Engineer: The target is a bacterial type II toxin of the RelE/ParE family: MELTFSKDALKFLKKLPTKDVKRVQTKILYLLNSVEQSGLVPSGELDIKALEGEWQGFLRMRVGKIRIIFAINSELDELQIHGINFRGNAYKTLSVDHAVALKIRT

The starting binder is this nanobody: QVQLQESGGGLVQAGGSLRLSCAASGTIFSVFANGWYRQAPGKERELVAGITRRGRTNYADSVKGRFTISRDNAKNTVYLQMNSLKPEDTAVYYCAVGWYSMSTTYIEALYWGQGTQVTVSS

Computed backbone of the complex, before any changes:
Amino acid sequence: MELTFSKDALKFLKKLPTKDVKRVQTKILYLLNSVEQSGLVPSGELDIKALEGEWQGFLRMRVGKIRIIFAINSELDELQIHGINFRGNAYKTLSVDHAVALKIRT
Amino acid sequence: QVQLQESGGGLVQAGGSLRLSCAASGTIFSVFANGWYRQAPGKERELVAGITRRGRTNYADSVKGRFTISRDNAKNTVYLQMNSLKPEDTAVYYCAVGWYSMSTTYIEALYWGQGTQVTVSS
Repeated sequence: MELTFSKDALKFLKKLPTKDVKRVQTKILYLLNSVEQSGLVPSGELDIKALEGEWQGFLRMRVGKIRIIFAINSELDELQIHGINFRGNAYKTLSVDHAVALKIRT
Repeated sequence: QVQLQESGGGLVQAGGSLRLSCAASGTIFSVFANGWYRQAPGKERELVAGITRRGRTNYADSVKGRFTISRDNAKNTVYLQMNSLKPEDTAVYYCAVGWYSMSTTYIEALYWGQGTQVTVSS
């Protein structure tokens, strides 16, 4: 399974302290390995919830004060990181260009 | 802090070979994608080769069949094997560590090395 990032997620990562980037990397690696081995999102072990409404098909992972919005695209075999933000803003900043991909995956 | 250390540049005759190495520190290397970029005088920096976390490679057309990118996750090191070198390969070569981007289908560089000079004489 490949790991891909939106432009907005990459911009946010560039601003984070190295320690916070390492924490995010560790959680993303755990998520990747769990999905690859079991086909399941480890929502009991990681702070993950499915999103609803206009965000249906997305999941949210918390890493301390950081929220990560992601989707699993089975057709592309990708874990897609669509947004990374501090609490309160992550849901409103997703790109319109990715809306079609959002509706396809859970 | 992420630090990148390049090595293996130098002067070589046309038709010769060089192997560039880039050791990364301060990060979990296995999550990153890696790239080699080059910049000749008066030109923009261009992607030469990229490799994803799963080992999928991509090359500039000008180097296909001559250059090979590889990575060793145990050593946190990415390599560029450069064979059949030409004078037009003369440039500063930069190691990059970053993320595989949905929008570009290539590596979006987050961290850069200092660069290593490769000079190919005719």

Where does it sit?

Analyst: Against the target's N-terminal strand, neighbouring helices and the strand around E78. Numbering is sequential along each chain, not by antibody convention. All structures and outcomes here are computed, without experimental confirmation.

Engineer: Each trial modifies the best design so far, the parent. What about Y111->M in CDR3, where tyrosine grazes the target's V21?

Analyst: Predicted affinity is essentially unchanged. Methionine finds no steady contact, suggesting a peripheral position. The parent stays.

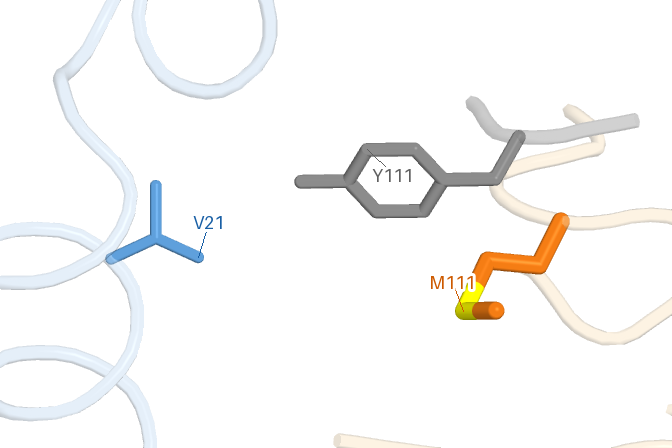
Y111->M near the target's V21, with the old side chain gray, the new one orange and target residues blue. Dashes in these pictures mark polar contacts in a single prediction; the discussion ignores those that don't recur across predictions.

Engineer: And R54->Q in CDR2 with L110->Y in CDR3? Arginine rests on the target's M1 and E2, leucine on its K14.

Analyst: Predicted binding is similar, so neither is kept. Both retain that packing, and glutamine adds a hydrogen bond to the target's M1 backbone.

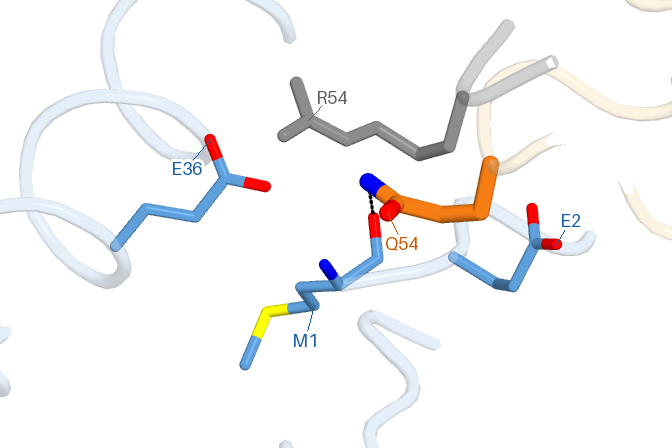
R54->Q beside the target's M1, E2 and E36.

Engineer: Take I28->M in CDR1 with E108->D in CDR3. Isoleucine contacts the target's Q25 and T26, glutamate its L10.

Analyst: Predicted affinity increases, and both carry forward. Methionine lies against the target's L29, while aspartate keeps L10 and forms a salt bridge with K14. The binder's R56 also pairs with the target's E78, though F32 and W99 lose some packing. Either replacement could be responsible.

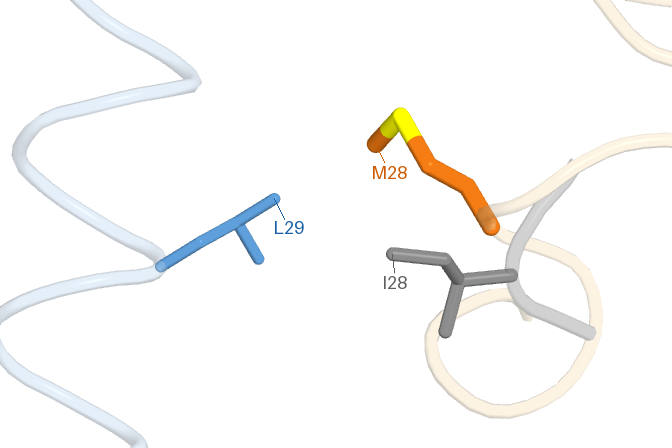
I28->M near the target's L29, with the old binder overlaid on the new pose.

Engineer: What does S101->Q do? This CDR3 serine only brushes the target's F5, K7 and L10.

Analyst: It is predicted to stabilize the complex and joins the parent. Glutamine packs against K7 and L10, its extra length probably bridging a gap that serine leaves.

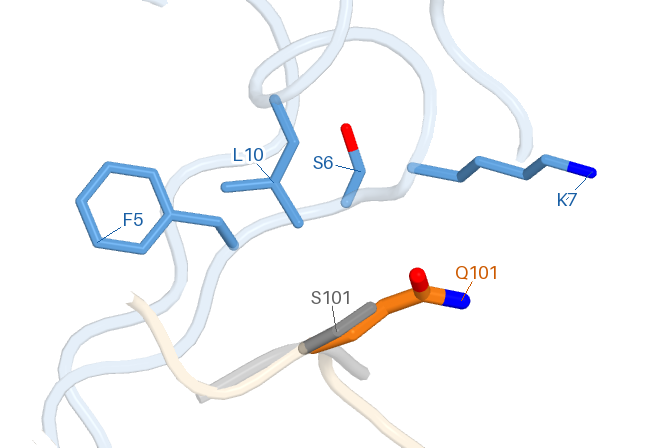
S101->Q with the target's F5, S6, K7 and L10.

Engineer: In CDR2, R56 forms salt bridges with the target's E2 and E78. What about R56->L?

Analyst: Predicted affinity decreases sharply, and arginine stays. Leucine hardly reaches E2, and new contacts from the binder's R54 don't compensate. This parent probably needs positive charge facing that acidic patch.

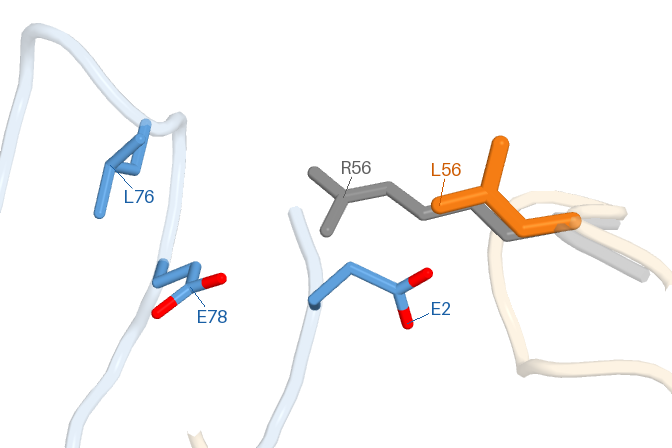
R56->L near the target's E2, L76 and E78.

Engineer: And R56->K, replacing the same bridging arginine?

Analyst: Predicted affinity holds level, so the parent stays. Lysine makes neither salt bridge and only skims the target's E2, suggesting that nearby charge matters more than exact pairing.

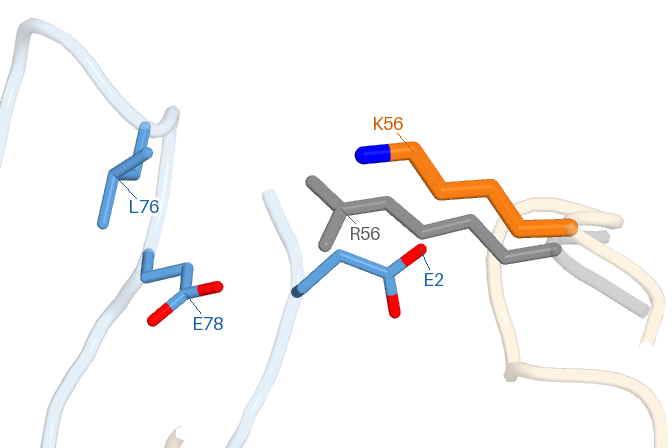
R56->K near the target's E2, L76 and E78.

Engineer: Consider R54->L with Y100->R. Arginine now touches the target's M1 and E2 and pairs with D77. The CDR3 tyrosine rests on its T4 and hydrogen-bonds to F5, backbone to backbone.

Analyst: This is a better predicted binder and becomes the parent. Leucine keeps the packing without the D77 bridge. R100 retains the backbone bond and takes over the target's E78 from the binder's R56. That charge pairing may help, but neither replacement is tested alone.

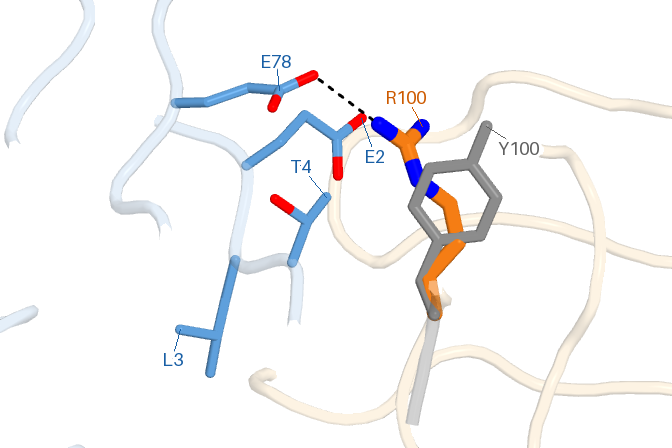
Y100->R with the target's E2, L3, T4 and E78.

Engineer: What follows from W99->L? This CDR3 tryptophan lies against the target's L3, F5, L10 and Q25.

Analyst: It is predicted to weaken binding severely and is dropped. No reliable pose emerges. Leucine is probably too small for the largely hydrophobic surface that the indole ring covers.

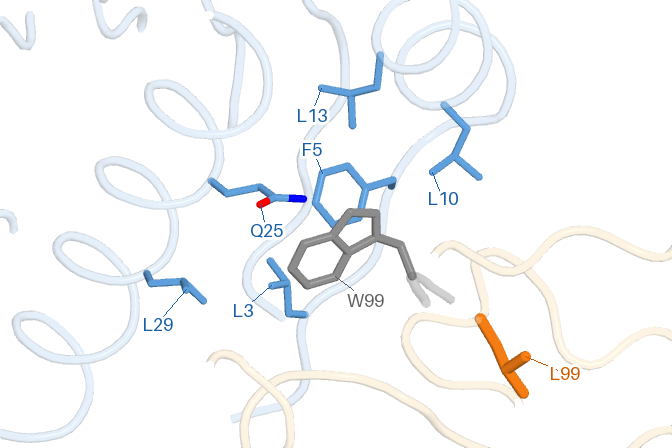
W99->L overlaid on the parent's pose, with the target's L3, F5, L10 and Q25.

Engineer: How about R53->Y in CDR2? Arginine hydrogen-bonds to the target's M1 backbone, packs against E2 and L32, and pairs with E36.

Analyst: Predicted affinity is far lower, so arginine stays. Tyrosine merely brushes L32. The lost hydrogen bond and salt bridge likely explain it.

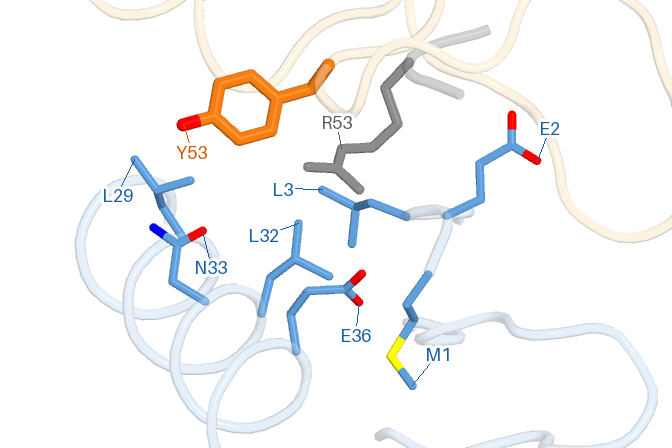
R53->Y near the target's M1, E2, L32 and E36.

Engineer: Suppose R56->F comes with D108->L. Arginine pairs with the target's E2, while aspartate touches its L10 and pairs with K14.

Analyst: Predicted binding scarcely moves, and neither is adopted. Both bridges go, but leucine packs against L10 and K14, and the binder's M28 and Y106 gain contacts. That packing may compensate, or charge at 56 may matter less now that R100 serves the acidic patch.

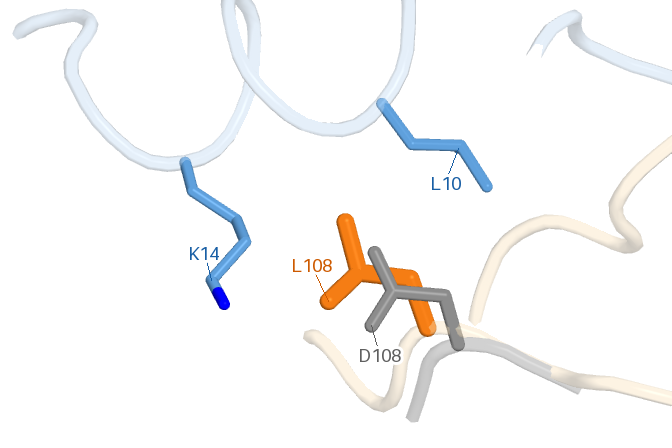
D108->L beside the target's L10 and K14.

Engineer: And D108->N with Y111->F? Aspartate has those same contacts, and tyrosine grazes the target's Q25.

Analyst: Predicted affinity is comparable, leaving the parent in place. Asparagine keeps only the target's L10, and phenylalanine has no steady partner. The K14 bridge looks dispensable.

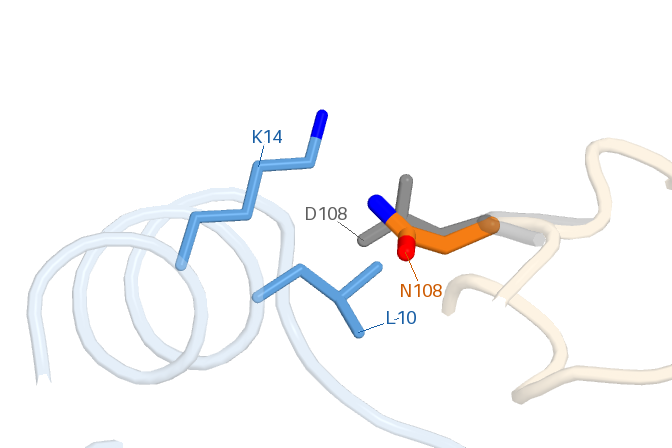
D108->N beside the target's L10 and K14.

Engineer: What about M102->T in CDR3? Methionine spans the target's T4, F5, S6, Q80 and H82, with a backbone hydrogen bond to F5.

Analyst: It is predicted to destabilize the complex and is not kept. Threonine preserves that bond and adds others to T4 and F5, but packs only against Q80. Broad coverage seems worth more than extra hydrogen bonds.

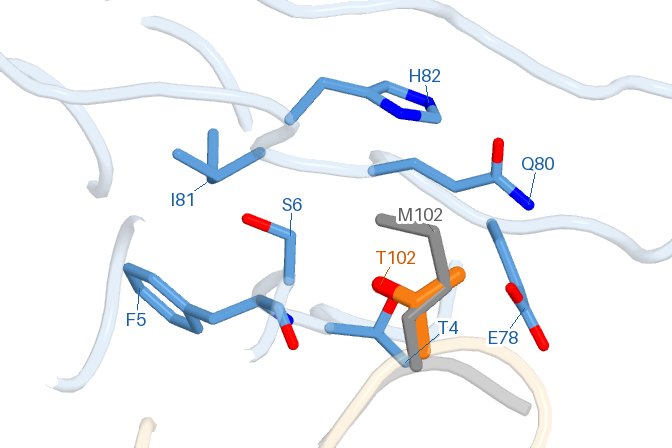
M102->T with the target's T4, F5, S6, Q80 and H82.

Engineer: Take R53->L, replacing the arginine that engages the target's M1, E2, L32 and E36.

Analyst: The result is a much poorer predicted binder, and the parent stays. Leucine just grazes L32, and a new bridge from the binder's R100 to the target's E2 doesn't compensate. As with tyrosine, the missing charge and hydrogen bond are the likely cause.

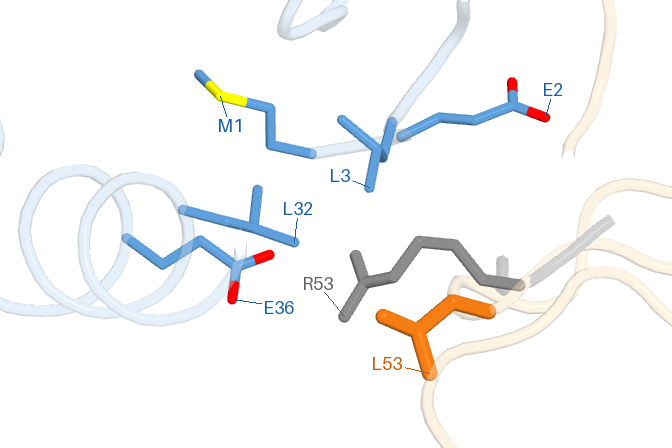
R53->L near the target's M1, E2, L32 and E36.

Engineer: And T52->V with R53->Y? The CDR2 threonine touches and hydrogen-bonds to the target's E2, and arginine holds M1, E2, L32 and E36.

Analyst: Predicted affinity decreases steeply, and both are discarded. The pose becomes uncertain. R53->Y is already very costly alone, so valine's share is unclear.

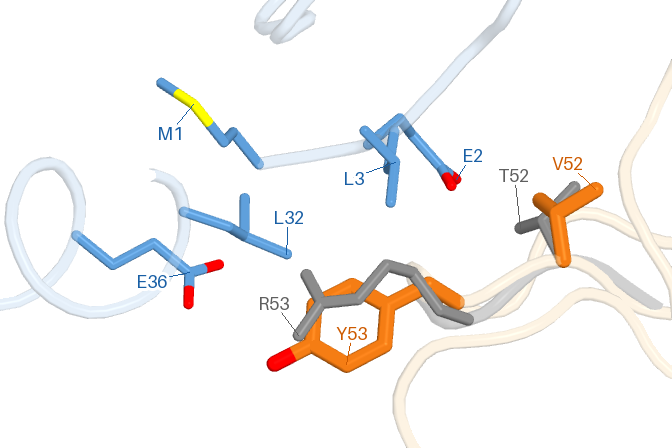
T52->V and R53->Y overlaid on the parent's pose, with the target's M1, E2, L32 and E36.

Engineer: What does N34->V do in CDR1, where asparagine has no steady target contact?

Analyst: It is predicted to strengthen binding and enters the parent. Valine has no steady contact either, though the binder's M28 and R56 gain packing against the target's Q25 and E2, respectively. Direct contacts don't explain this, but valine may support the loops from within.

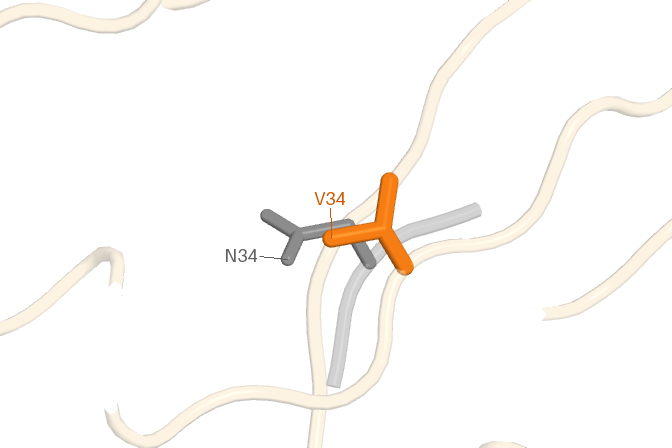
N34->V, with no target residue close enough to draw.

Engineer: Consider W99->P with M102->N. Tryptophan covers the target's L3, F5, L10 and Q25, and methionine its T4, F5, S6, Q80 and H82.

Analyst: Predicted affinity is much lower, so neither survives. The pose shifts, with proline against the target's F5, L10 and L13 and asparagine keeping only the backbone bond to F5. Shrinking both side chains probably removes too much packing, though their effects can't be separated.

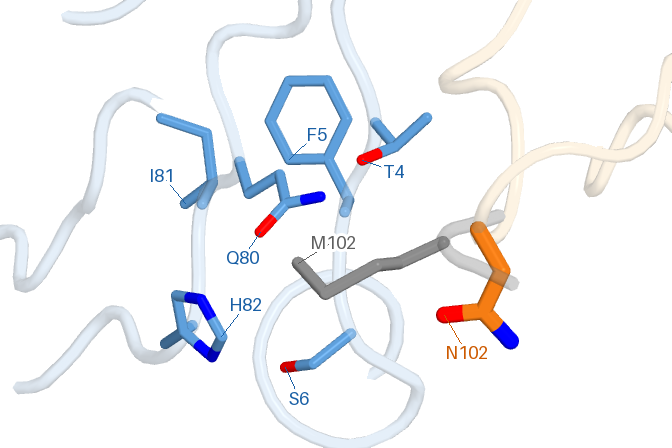
M102->N near the target's T4, F5, S6, Q80 and H82.

Engineer: How about V31->I in CDR1 with T52->V? Valine contacts the target's L29, and threonine hydrogen-bonds to its E2.

Analyst: The pair is predicted to weaken binding and is dropped. Both keep their packing, but V52 cannot make the hydrogen bond, and the binder's R56 lets go of E2. New backbone bonds to E2 from the binder's R53 and L54 don't compensate. The missing hydroxyl is a plausible cause, though isoleucine may contribute.

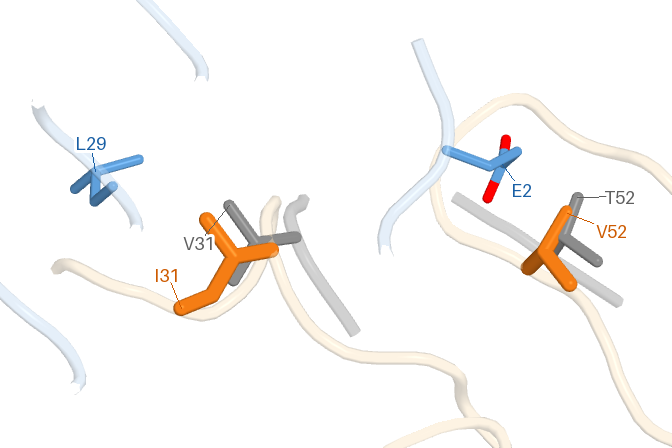
V31->I and T52->V with the target's E2 and L29.

Engineer: And L54->I, where leucine lies against the target's M1 and E2?

Analyst: Predicted affinity stays about the same, and leucine remains. Isoleucine makes the same contacts, so branching seems unimportant here.

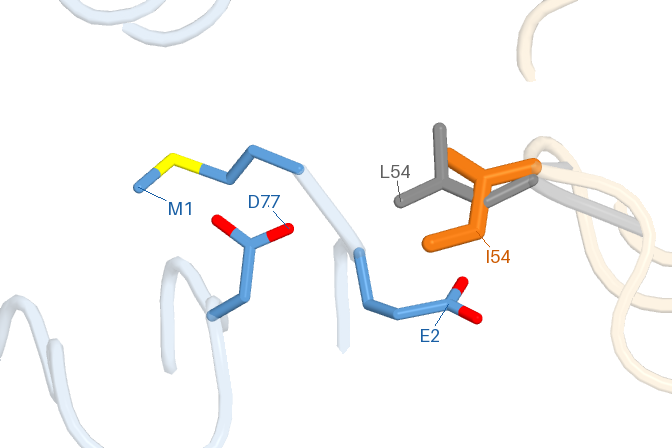
L54->I beside the target's M1, E2 and D77.

Engineer: Which design is best overall?

Analyst: The one carrying I28->M, N34->V, R54->L, Y100->R, S101->Q and E108->D. Its predicted affinity is far higher than the start's, and its interface is modelled with confidence. Its sequence is: QVQLQESGGGLVQAGGSLRLSCAASGTMFSVFAVGWYRQAPGKERELVAGITRLGRTNYADSVKGRFTISRDNAKNTVYLQMNSLKPEDTAVYYCAVGWRQMSTTYIDALYWGQGTQVTVSS

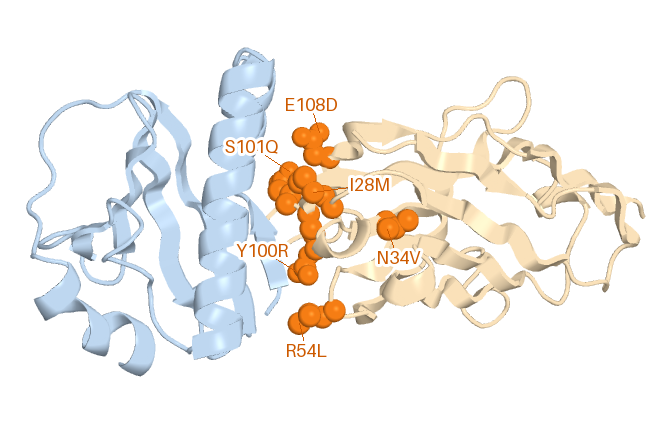
The whole final complex, with the target pale blue, the binder pale orange and changed side chains as orange spheres.

Engineer: What does this target want from a binder?

Analyst: In CDR3, the predictions favor a large aromatic at 99 over the target's L3, F5 and L10, a longer side chain at 101 reaching K7 and L10, and methionine at 102 extending to Q80 and H82. Backbone bonds from 100 and 102 hold the target's F5.

Around the target's acidic residues, they favor arginine at 53 for E36, positive charge at 56 or 100 for E2 and E78, and probably a hydroxyl at 52. In CDR1, hydrophobic residues at 28 and 31 cover the target's L29, and valine at 34 appears to help indirectly.

Binder positions 54, 108, 110 and 111 look more tolerant. The predictions argue against shrinking 99 or 102, replacing R53 with a hydrophobic residue, or leaving the acidic patch without a positive partner.